# Fitting a minibinder to a C-glycoside deglycosidase beta subunit domain

A tryptophan sits in a loop of the target, followed directly by a tyrosine and an arginine. Together with neighboring loops and a short stretch of strand, it forms the site considered here, on a C-glycoside deglycosidase beta subunit domain-containing protein from Streptomyces.

Target sequence: MFPDRLIVPEELGVEEDAGGATAVTFRVRLPWYRALPMDGLHLSDVAFDGRPVASDRLDVEIDGTWRPYEDVAGLRDAWWFVLDPLRVRVRGLEPVADGEHKVTATVGARVPYIVLGTEALVIKETLTRALPLNARSAA

Starting minibinder, 67 residues: NRYERMSRKERYEYDRKEYKKGDPFFEDFIILGFEEGKKILLKEAEKNNYDKDEVEQFIYSMYLLLR

The predicted pose of the binder on its target:
């Protein structure tokens, strides 16, 4: 059992954002065994190397297109599929050195067909995972 | 990633069909608890040669739900 399963253990992506700052990318797994509507995606408590990241600095790649995380709740007909990790981008960082970096996130999803009282189940977990950055392999 | 070769409709139909098979195992986990549900699932997975990644994902989903 891998308690950190929701954050894919791979090299961080790195790129320059529109403002000239550094962006990093990582992938998150669906926390459920059946596909769920993307509009129930939860990303919160995001931190990079222990420094909190405001939600307006988060993007999610959906069907090949980066979208601000804040727009995901309004999506219709978007799905998060089982074993199909979702790319997350964190913008507005200072330059990132080669080596190991800590990524923290609360990763979750709403399960609309399981209702607890008056609210649908939200299954989620807060994780921190160390991921390598290797500038020689980054494009 | 098996989804790279599938259209959006194909991905939806695959997930709906394949993972609906998990509903009886889901009930086992709820009724009998995590450890007993896991034993039953692993036994059936070996018998029927289920995909290891799918089985691991199912068990992890139950862990998050039931911890």
């Amino acid at each position: 059992m891998f308690p950190d399963r929701l954050i894919v253990p791979e090299e961080l992506g790195v790129e320059e954002d529109a403002g000239g700052a550094t962006a990093v990318t990582f992938r998150v797994r669906l926390p459920w065994y059946r596909a769920l509507p993307m509009d129930g995606l939860h990303l919160s408590d995001v931190a990079f190397d222990g420094r909190p990241v405001a939600s307006d600095r988060l993007d999610v790649e959906i069907d090949g297109t980066w979208r601000p995380y804040e727009d995901v709740a309004g999506l219709r007909d978007a799905w998060w599929f089982v074993l199909d990790p979702l790319r997350v981008r964190v913008r507005g960082l200072e330059p990132v050195a080669d080596g190991e970096h800590k990524v923290t996130a609360t990763v979750g999803a709403r399960v609309p067909y399981i209702v607890l009282g008056t609210e649908a189940l939200v299954i989620k977990e807060t994780l921190t995972r160390a991921l390598p950055l290797n500038a020689r392999s980054a494009a | 990633n098996r989804y790279e070769r599938m259209s959006r409709k194909e991905r939806y139909e695959y997930d709906r069909k394949e993972y609906k098979k998990g509903d009886p195992f889901f009930e086992d986990f709820i009724i009998l608890g995590f450890e007993e549900g896991k034993k039953i699932l692993l036994k059936e997975a070996e018998k029927n040669n289920y995909d290891k990644d799918e089985v691991e994902q199912f068990i992890y989903s139950m862990y998050l739900l039931l911890r």

All structures and binding changes described here are computed by a model, not measured.

The binder meets the target mainly through helices 1 and 3. Each candidate makes one or two substitutions in the parent, meaning the best design so far.

## 1. Ser61Met

Binder Ser61, in helix 3, rests against target Trp32 and hydrogen bonds to the backbone of target Tyr33. With methionine, the modelled interaction gets much weaker, and the parent stays. No reliable bound arrangement emerges. Serine probably suits this close approach to the loop, whereas methionine needs more room and lacks the hydroxyl.

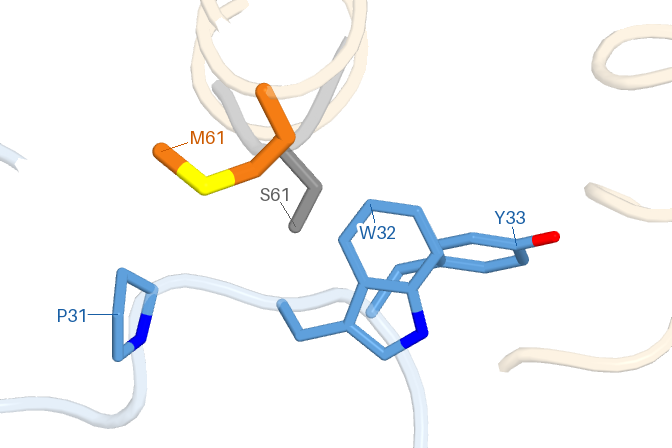
Ser61Met, with the old side chain in gray, the new one in orange and target Pro31, Trp32 and Tyr33 in blue. In every panel, a dashed line is a polar contact in that particular model; only those that persist from model to model count as bonds in the text.

## 2. Gln57Asn

Gln57, in binder helix 3, touches target Leu83 and hydrogen bonds to Arg5 and the backbone of Leu30 and Trp32. The asparagine version is expected to be a stronger binder and becomes the parent. Asn57 keeps these contacts except the Leu30 bond, while binder Ser61 gains a hydrogen bond to the target's Trp32 backbone. The shorter amide may let the helix settle better against the loop.

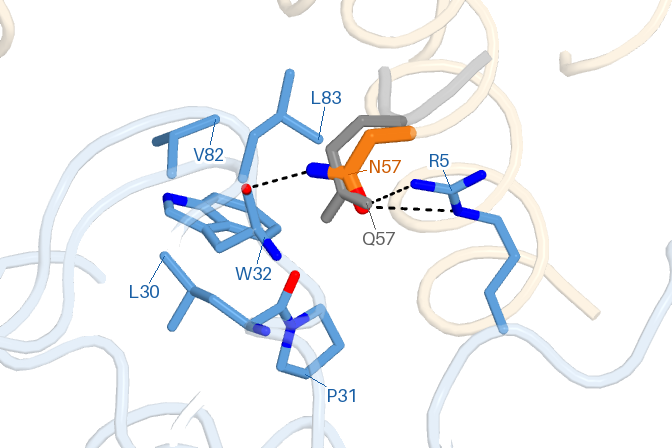
Gln57Asn among target Arg5, Leu30, Trp32 and Leu83.

## 3. Tyr12Met and Met62Val

Binder Tyr12, in helix 1, lies against target Trp79, and binder Met62, in helix 3, against target Trp32 and Tyr33. The pair brings a large predicted loss and is dropped. The model cannot place this candidate with confidence. Losing a ring or shortening a flexible hydrophobic chain could each spoil the packing, and their effects cannot be separated here.

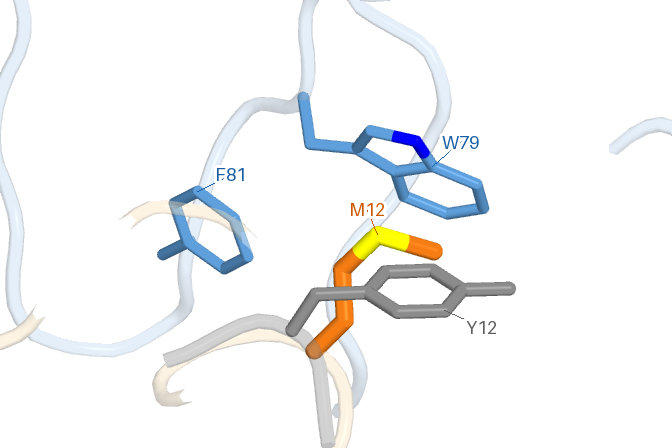
Tyr12Met beside target Trp79 and Phe81.

## 4. Tyr19Ala

Tyr19, in binder helix 1, leans on target Arg34. Trimming it to alanine gives a predicted gain, and the substitution is carried forward. Ala19 still touches Arg34, so the contacts do not explain the improvement. Perhaps a methyl group is easier to accommodate here than a ring.

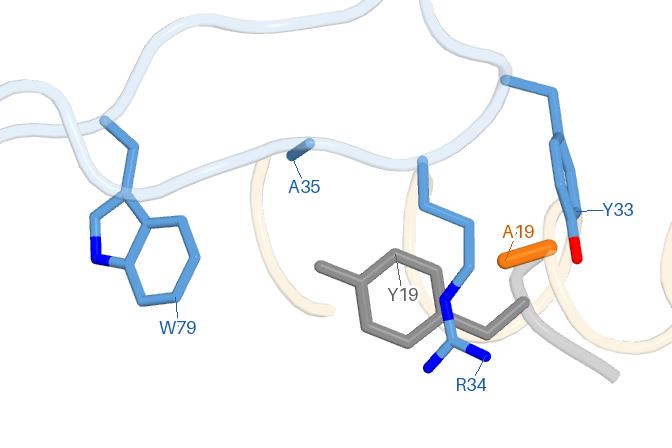
Tyr19Ala near target Tyr33, Arg34 and Ala35.

## 5. Phe58Leu and Leu65Ala

In binder helix 3, Phe58 meets target Tyr33, while Leu65 sits against target Trp32, Leu121 and Ile123. This candidate is expected to be a much weaker binder, so the parent stands. There is no dependable complex to inspect. Both substitutions remove nonpolar surface from hydrophobic contacts, and either could be responsible.

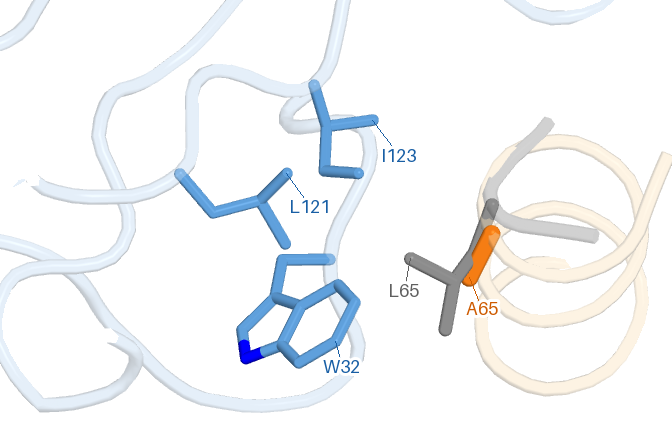
Leu65Ala with target Trp32, Leu121 and Ile123.

## 6. Tyr60Ile

In the parent, Tyr60 of helix 3 lies along target Asp4, Arg5 and Leu6 and hydrogen bonds to Asp4. Isoleucine produces a large predicted loss and is not kept. The binder's placement becomes uncertain. A short, branched side chain probably cannot cover the target's N-terminal loop as a broad ring does.

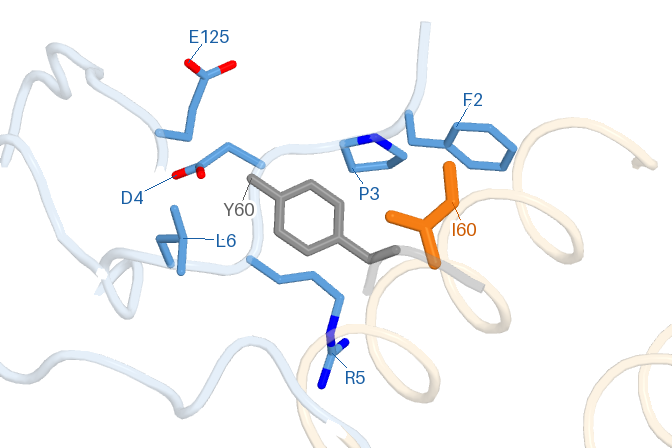
Tyr60Ile laid onto the earlier design's pose, near target Asp4, Arg5 and Leu6.

## 7. Phe58Tyr and Leu64Tyr

Binder Phe58 contacts target Tyr33, and binder Leu64, farther along helix 3, contacts Ile123 and Glu125 in the target's strand. With both tyrosines, the modelled interaction gets far weaker, leaving the parent in place. No trustworthy arrangement is found. A buried hydroxyl at 58 or excess bulk at 64 might be the cause.

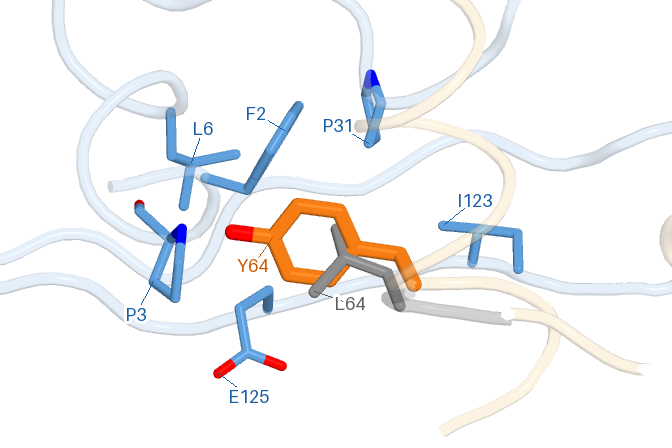
Leu64Tyr near target Pro31, Ile123 and Glu125.

## 8. Arg11Lys and Glu54Phe

Arg11, in binder helix 1, touches target Phe81 and forms a salt bridge with Asp84. Glu54, in binder helix 3, rests on target Leu83. Together the substitutions make the modelled interaction stronger, and both enter the parent.

Lys11 preserves arginine's contacts and also packs against Asp84, while Phe54 covers target Val82 as well as Leu83. Exchanging a carboxylate for a nonpolar group beside these hydrophobic residues plausibly helps, although neither substitution is tested alone here.

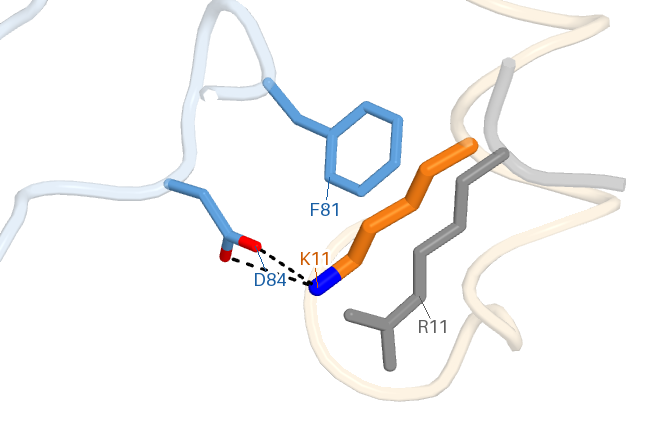
Arg11Lys beside target Phe81 and Asp84.

## 9. Phe26Ser

Phe26, in binder helix 1, nestles against target Trp32 and Tyr33. The predicted loss with serine is large, so phenylalanine stays. Ser26 makes no lasting contact, and the binder shifts. Its Met62 and Leu65 leave target Trp32, and its Asp23 loses a hydrogen bond to target Tyr33. The ring appears to support a whole cluster of interactions.

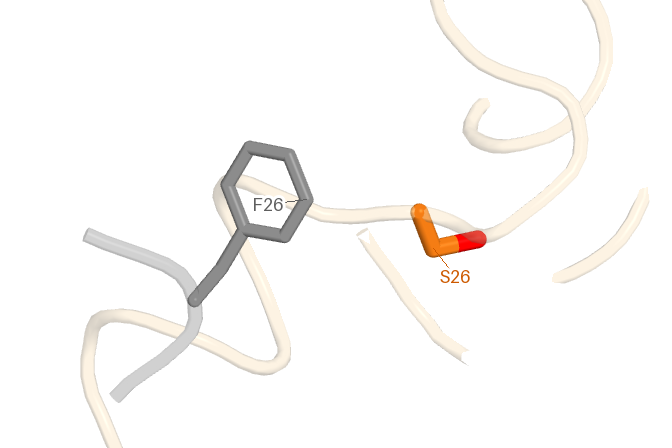
Phe26Ser, with the old binder laid onto the new pose and no target residue close enough to draw.

## 10. Asp15Asn and Asp23Glu

Both aspartates lie in binder helix 1. Asp15 touches target Ala35, Phe81 and Val82 and hydrogen bonds to the Val82 backbone. Asp23 hydrogen bonds to target Tyr33 and pairs with the charge of Arg34. The candidate is expected to be a far weaker binder and is set aside.

Asn15 bonds to the backbone of Val82 and Leu83 but packs only against Phe81. Glu23 keeps the salt bridge and loses the Tyr33 bond. Even conservative substitutions can upset polar geometry, which may be happening at either position.

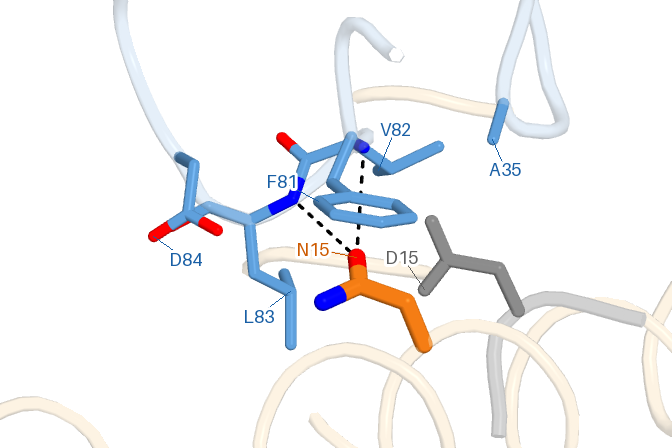
Asp15Asn among target Ala35, Phe81, Val82 and Leu83.

## 11. Phe26Leu and Leu65Arg

Binder Phe26 and Leu65 share target Trp32, with the former also meeting Tyr33 and the latter Leu121 and Ile123. The modelled interaction gets weaker, and neither substitution is retained. Leu26 only grazes Tyr33. Arg65 stays against Trp32 and hydrogen bonds to Tyr33, but leaves Leu121 and Ile123. The new bond apparently does not make up for the lost hydrophobic packing.

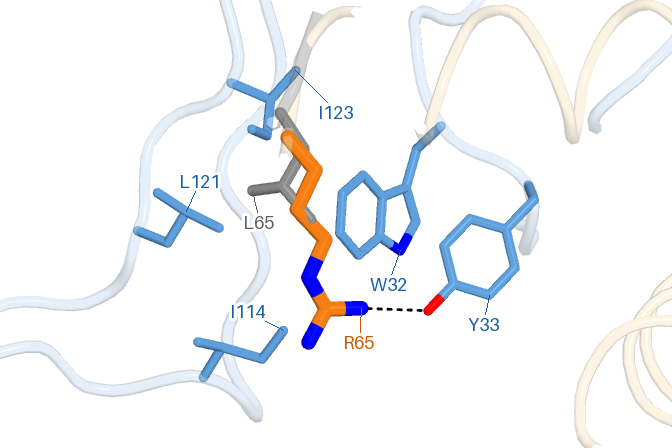
Leu65Arg with target Trp32, Tyr33, Leu121 and Ile123.

## 12. Lys11Arg and Asn57Gln

These substitutions restore two starting residues. Binder Lys11 touches target Phe81 and pairs with Asp84, while binder Asn57 hydrogen bonds to target Arg5 and the Trp32 backbone. The result is a predicted loss, and the parent is unchanged.

Arg11 lacks the salt bridge here. Gln57 adds a bond to the target's Leu30 backbone, but binder Ser61 loses its bond to the Trp32 backbone. This mirrors candidate 2 and supports the shorter amide, though position 11 may contribute.

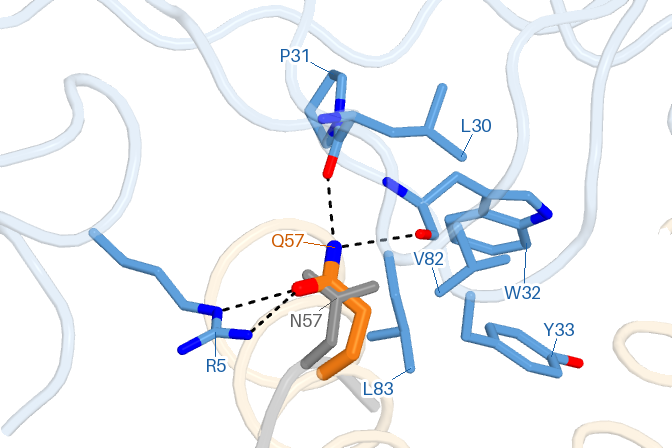
Asn57Gln among target Arg5, Leu30, Trp32 and Val82.

## 13. Tyr60Val

Binder Tyr60 now lies against target Phe2, Arg5 and Leu6. The valine candidate is expected to be a weaker binder and goes no further. Val60 reaches Phe2 and Arg5 but not Leu6, and binder Phe26 loses touch with target Trp32 and Tyr33. As with isoleucine, a small branched residue seems to cover too little surface.

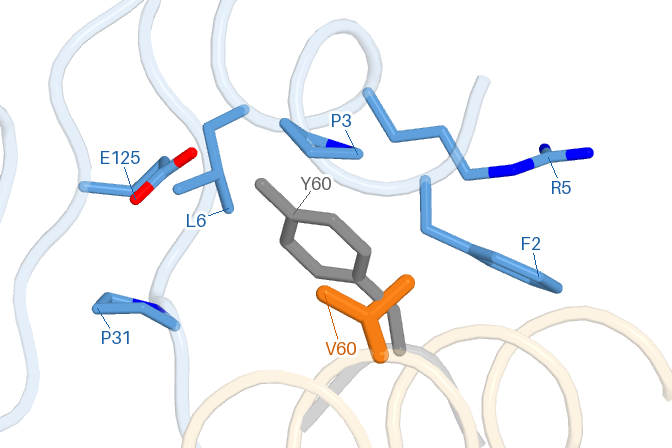
Tyr60Val near target Phe2, Arg5 and Leu6.

## 14. Arg8Lys and Tyr60Trp

Arg8, in binder helix 1, forms a salt bridge with target Asp63, touches Phe81 and hydrogen bonds to the Asp77 backbone. Binder Tyr60 covers target Phe2, Arg5 and Leu6. A predicted gain follows, making this candidate the parent.

Lys8 keeps the Asp63 and Phe81 contacts but not the backbone bond. Trp60 holds tyrosine's partners and extends to target Arg29, Leu30 and Pro31. A larger ring spanning both loops would fit the earlier results at 60, but the lysine's share is unknown.

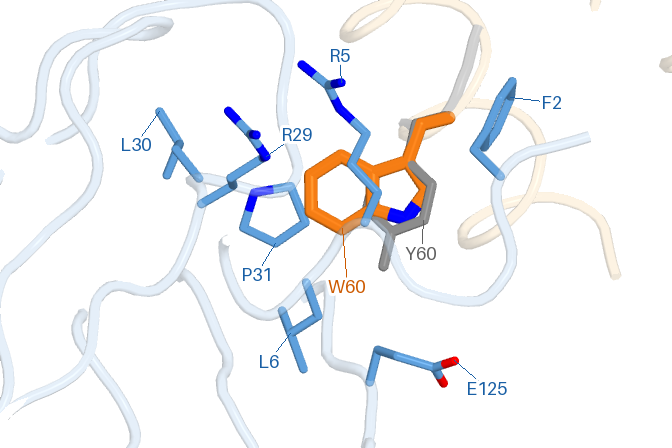
Tyr60Trp with target Phe2, Arg5, Leu6, Arg29, Leu30 and Pro31.

## 15. Tyr12Trp

Binder Tyr12 sits against target Trp79 and Phe81. Predicted binding is about the same with tryptophan, so the parent keeps tyrosine. Trp12 meets the same partners, while binder Lys8 no longer packs against target Asp63. Either ring seems adequate, and the larger one finds nothing new to touch.

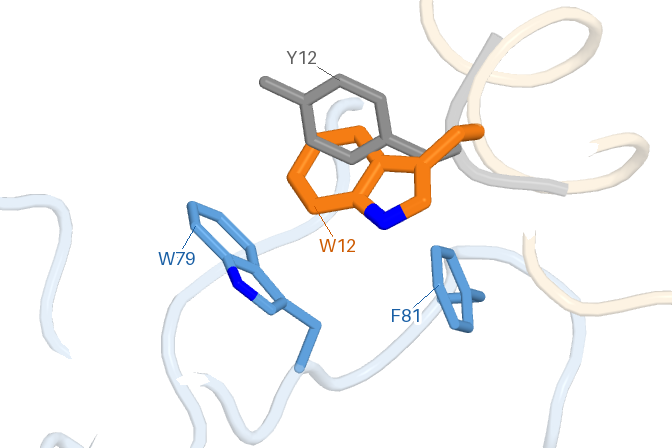
Tyr12Trp beside target Trp79 and Phe81.

## 16. Phe54Val

Binder Phe54 covers target Val82 and Leu83. Valine leaves the modelled interaction essentially unchanged and is not adopted. Val54 only brushes Leu83, and binder Asp15 loses contact with target Phe81. The ring's packing therefore seems dispensable, so the predicted gain in candidate 8 may owe more to removing glutamate or introducing Lys11.

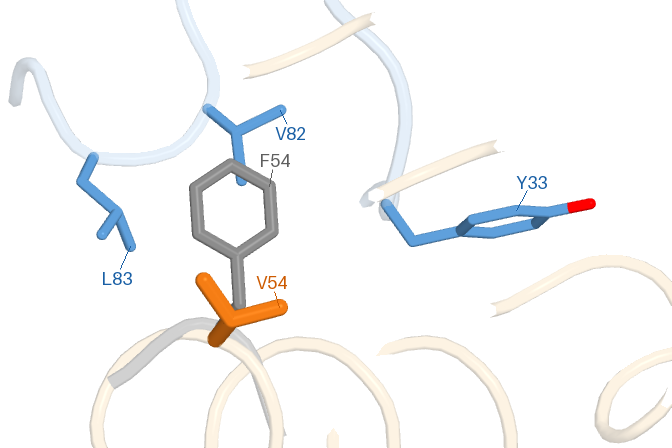
Phe54Val near target Tyr33, Val82 and Leu83.

## The resulting design and what the target wants

The best design is candidate 14, which carries Arg8Lys, Arg11Lys, Tyr19Ala, Glu54Phe, Gln57Asn and Tyr60Trp. It is expected to be a much stronger binder than the starting design, and its interface is predicted with confidence.

Final sequence: NRYERMSKKEKYEYDRKEAKKGDPFFEDFIILGFEEGKKILLKEAEKNNYDKDFVENFIWSMYLLLR

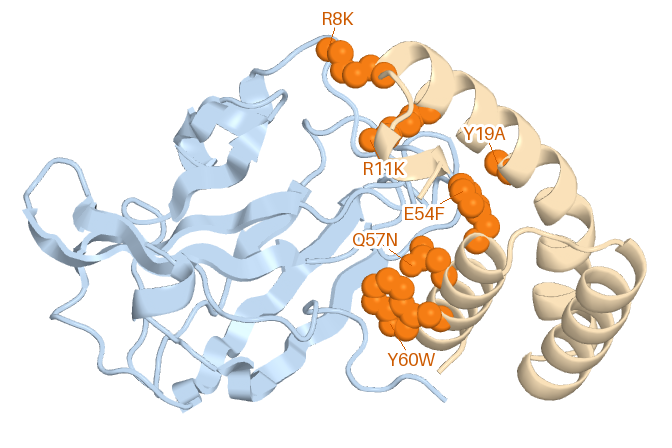
The whole final complex, with the target in pale blue, the binder in pale orange and side chains that differ from the start as orange spheres.

The predictions favor a binder that surrounds target Trp32 and Tyr33 with hydrophobic side chains. Binder Phe26 has the clearest support, while the evidence for Phe58, Met62 and Leu65 comes from paired substitutions, as it does for Leu64 on the target's strand. Close to the tryptophan loop's backbone, the short polar residues Asn57 and Ser61 are preferred. Binder position 60 favors a large aromatic ring, and position 12 accepts tyrosine or tryptophan.

Around this core, the best design pairs its Lys8, Lys11 and Asp23 with target Asp63, Asp84 and Arg34, respectively, and keeps its Asp15 against the target's Val82 backbone. Alanine is favored over tyrosine at binder position 19, and either phenylalanine or valine serves at 54. The predictions argue against bulk at 61, small branched residues at 60, and shrinking or adding polarity to the side chains that enclose the target's tryptophan and tyrosine.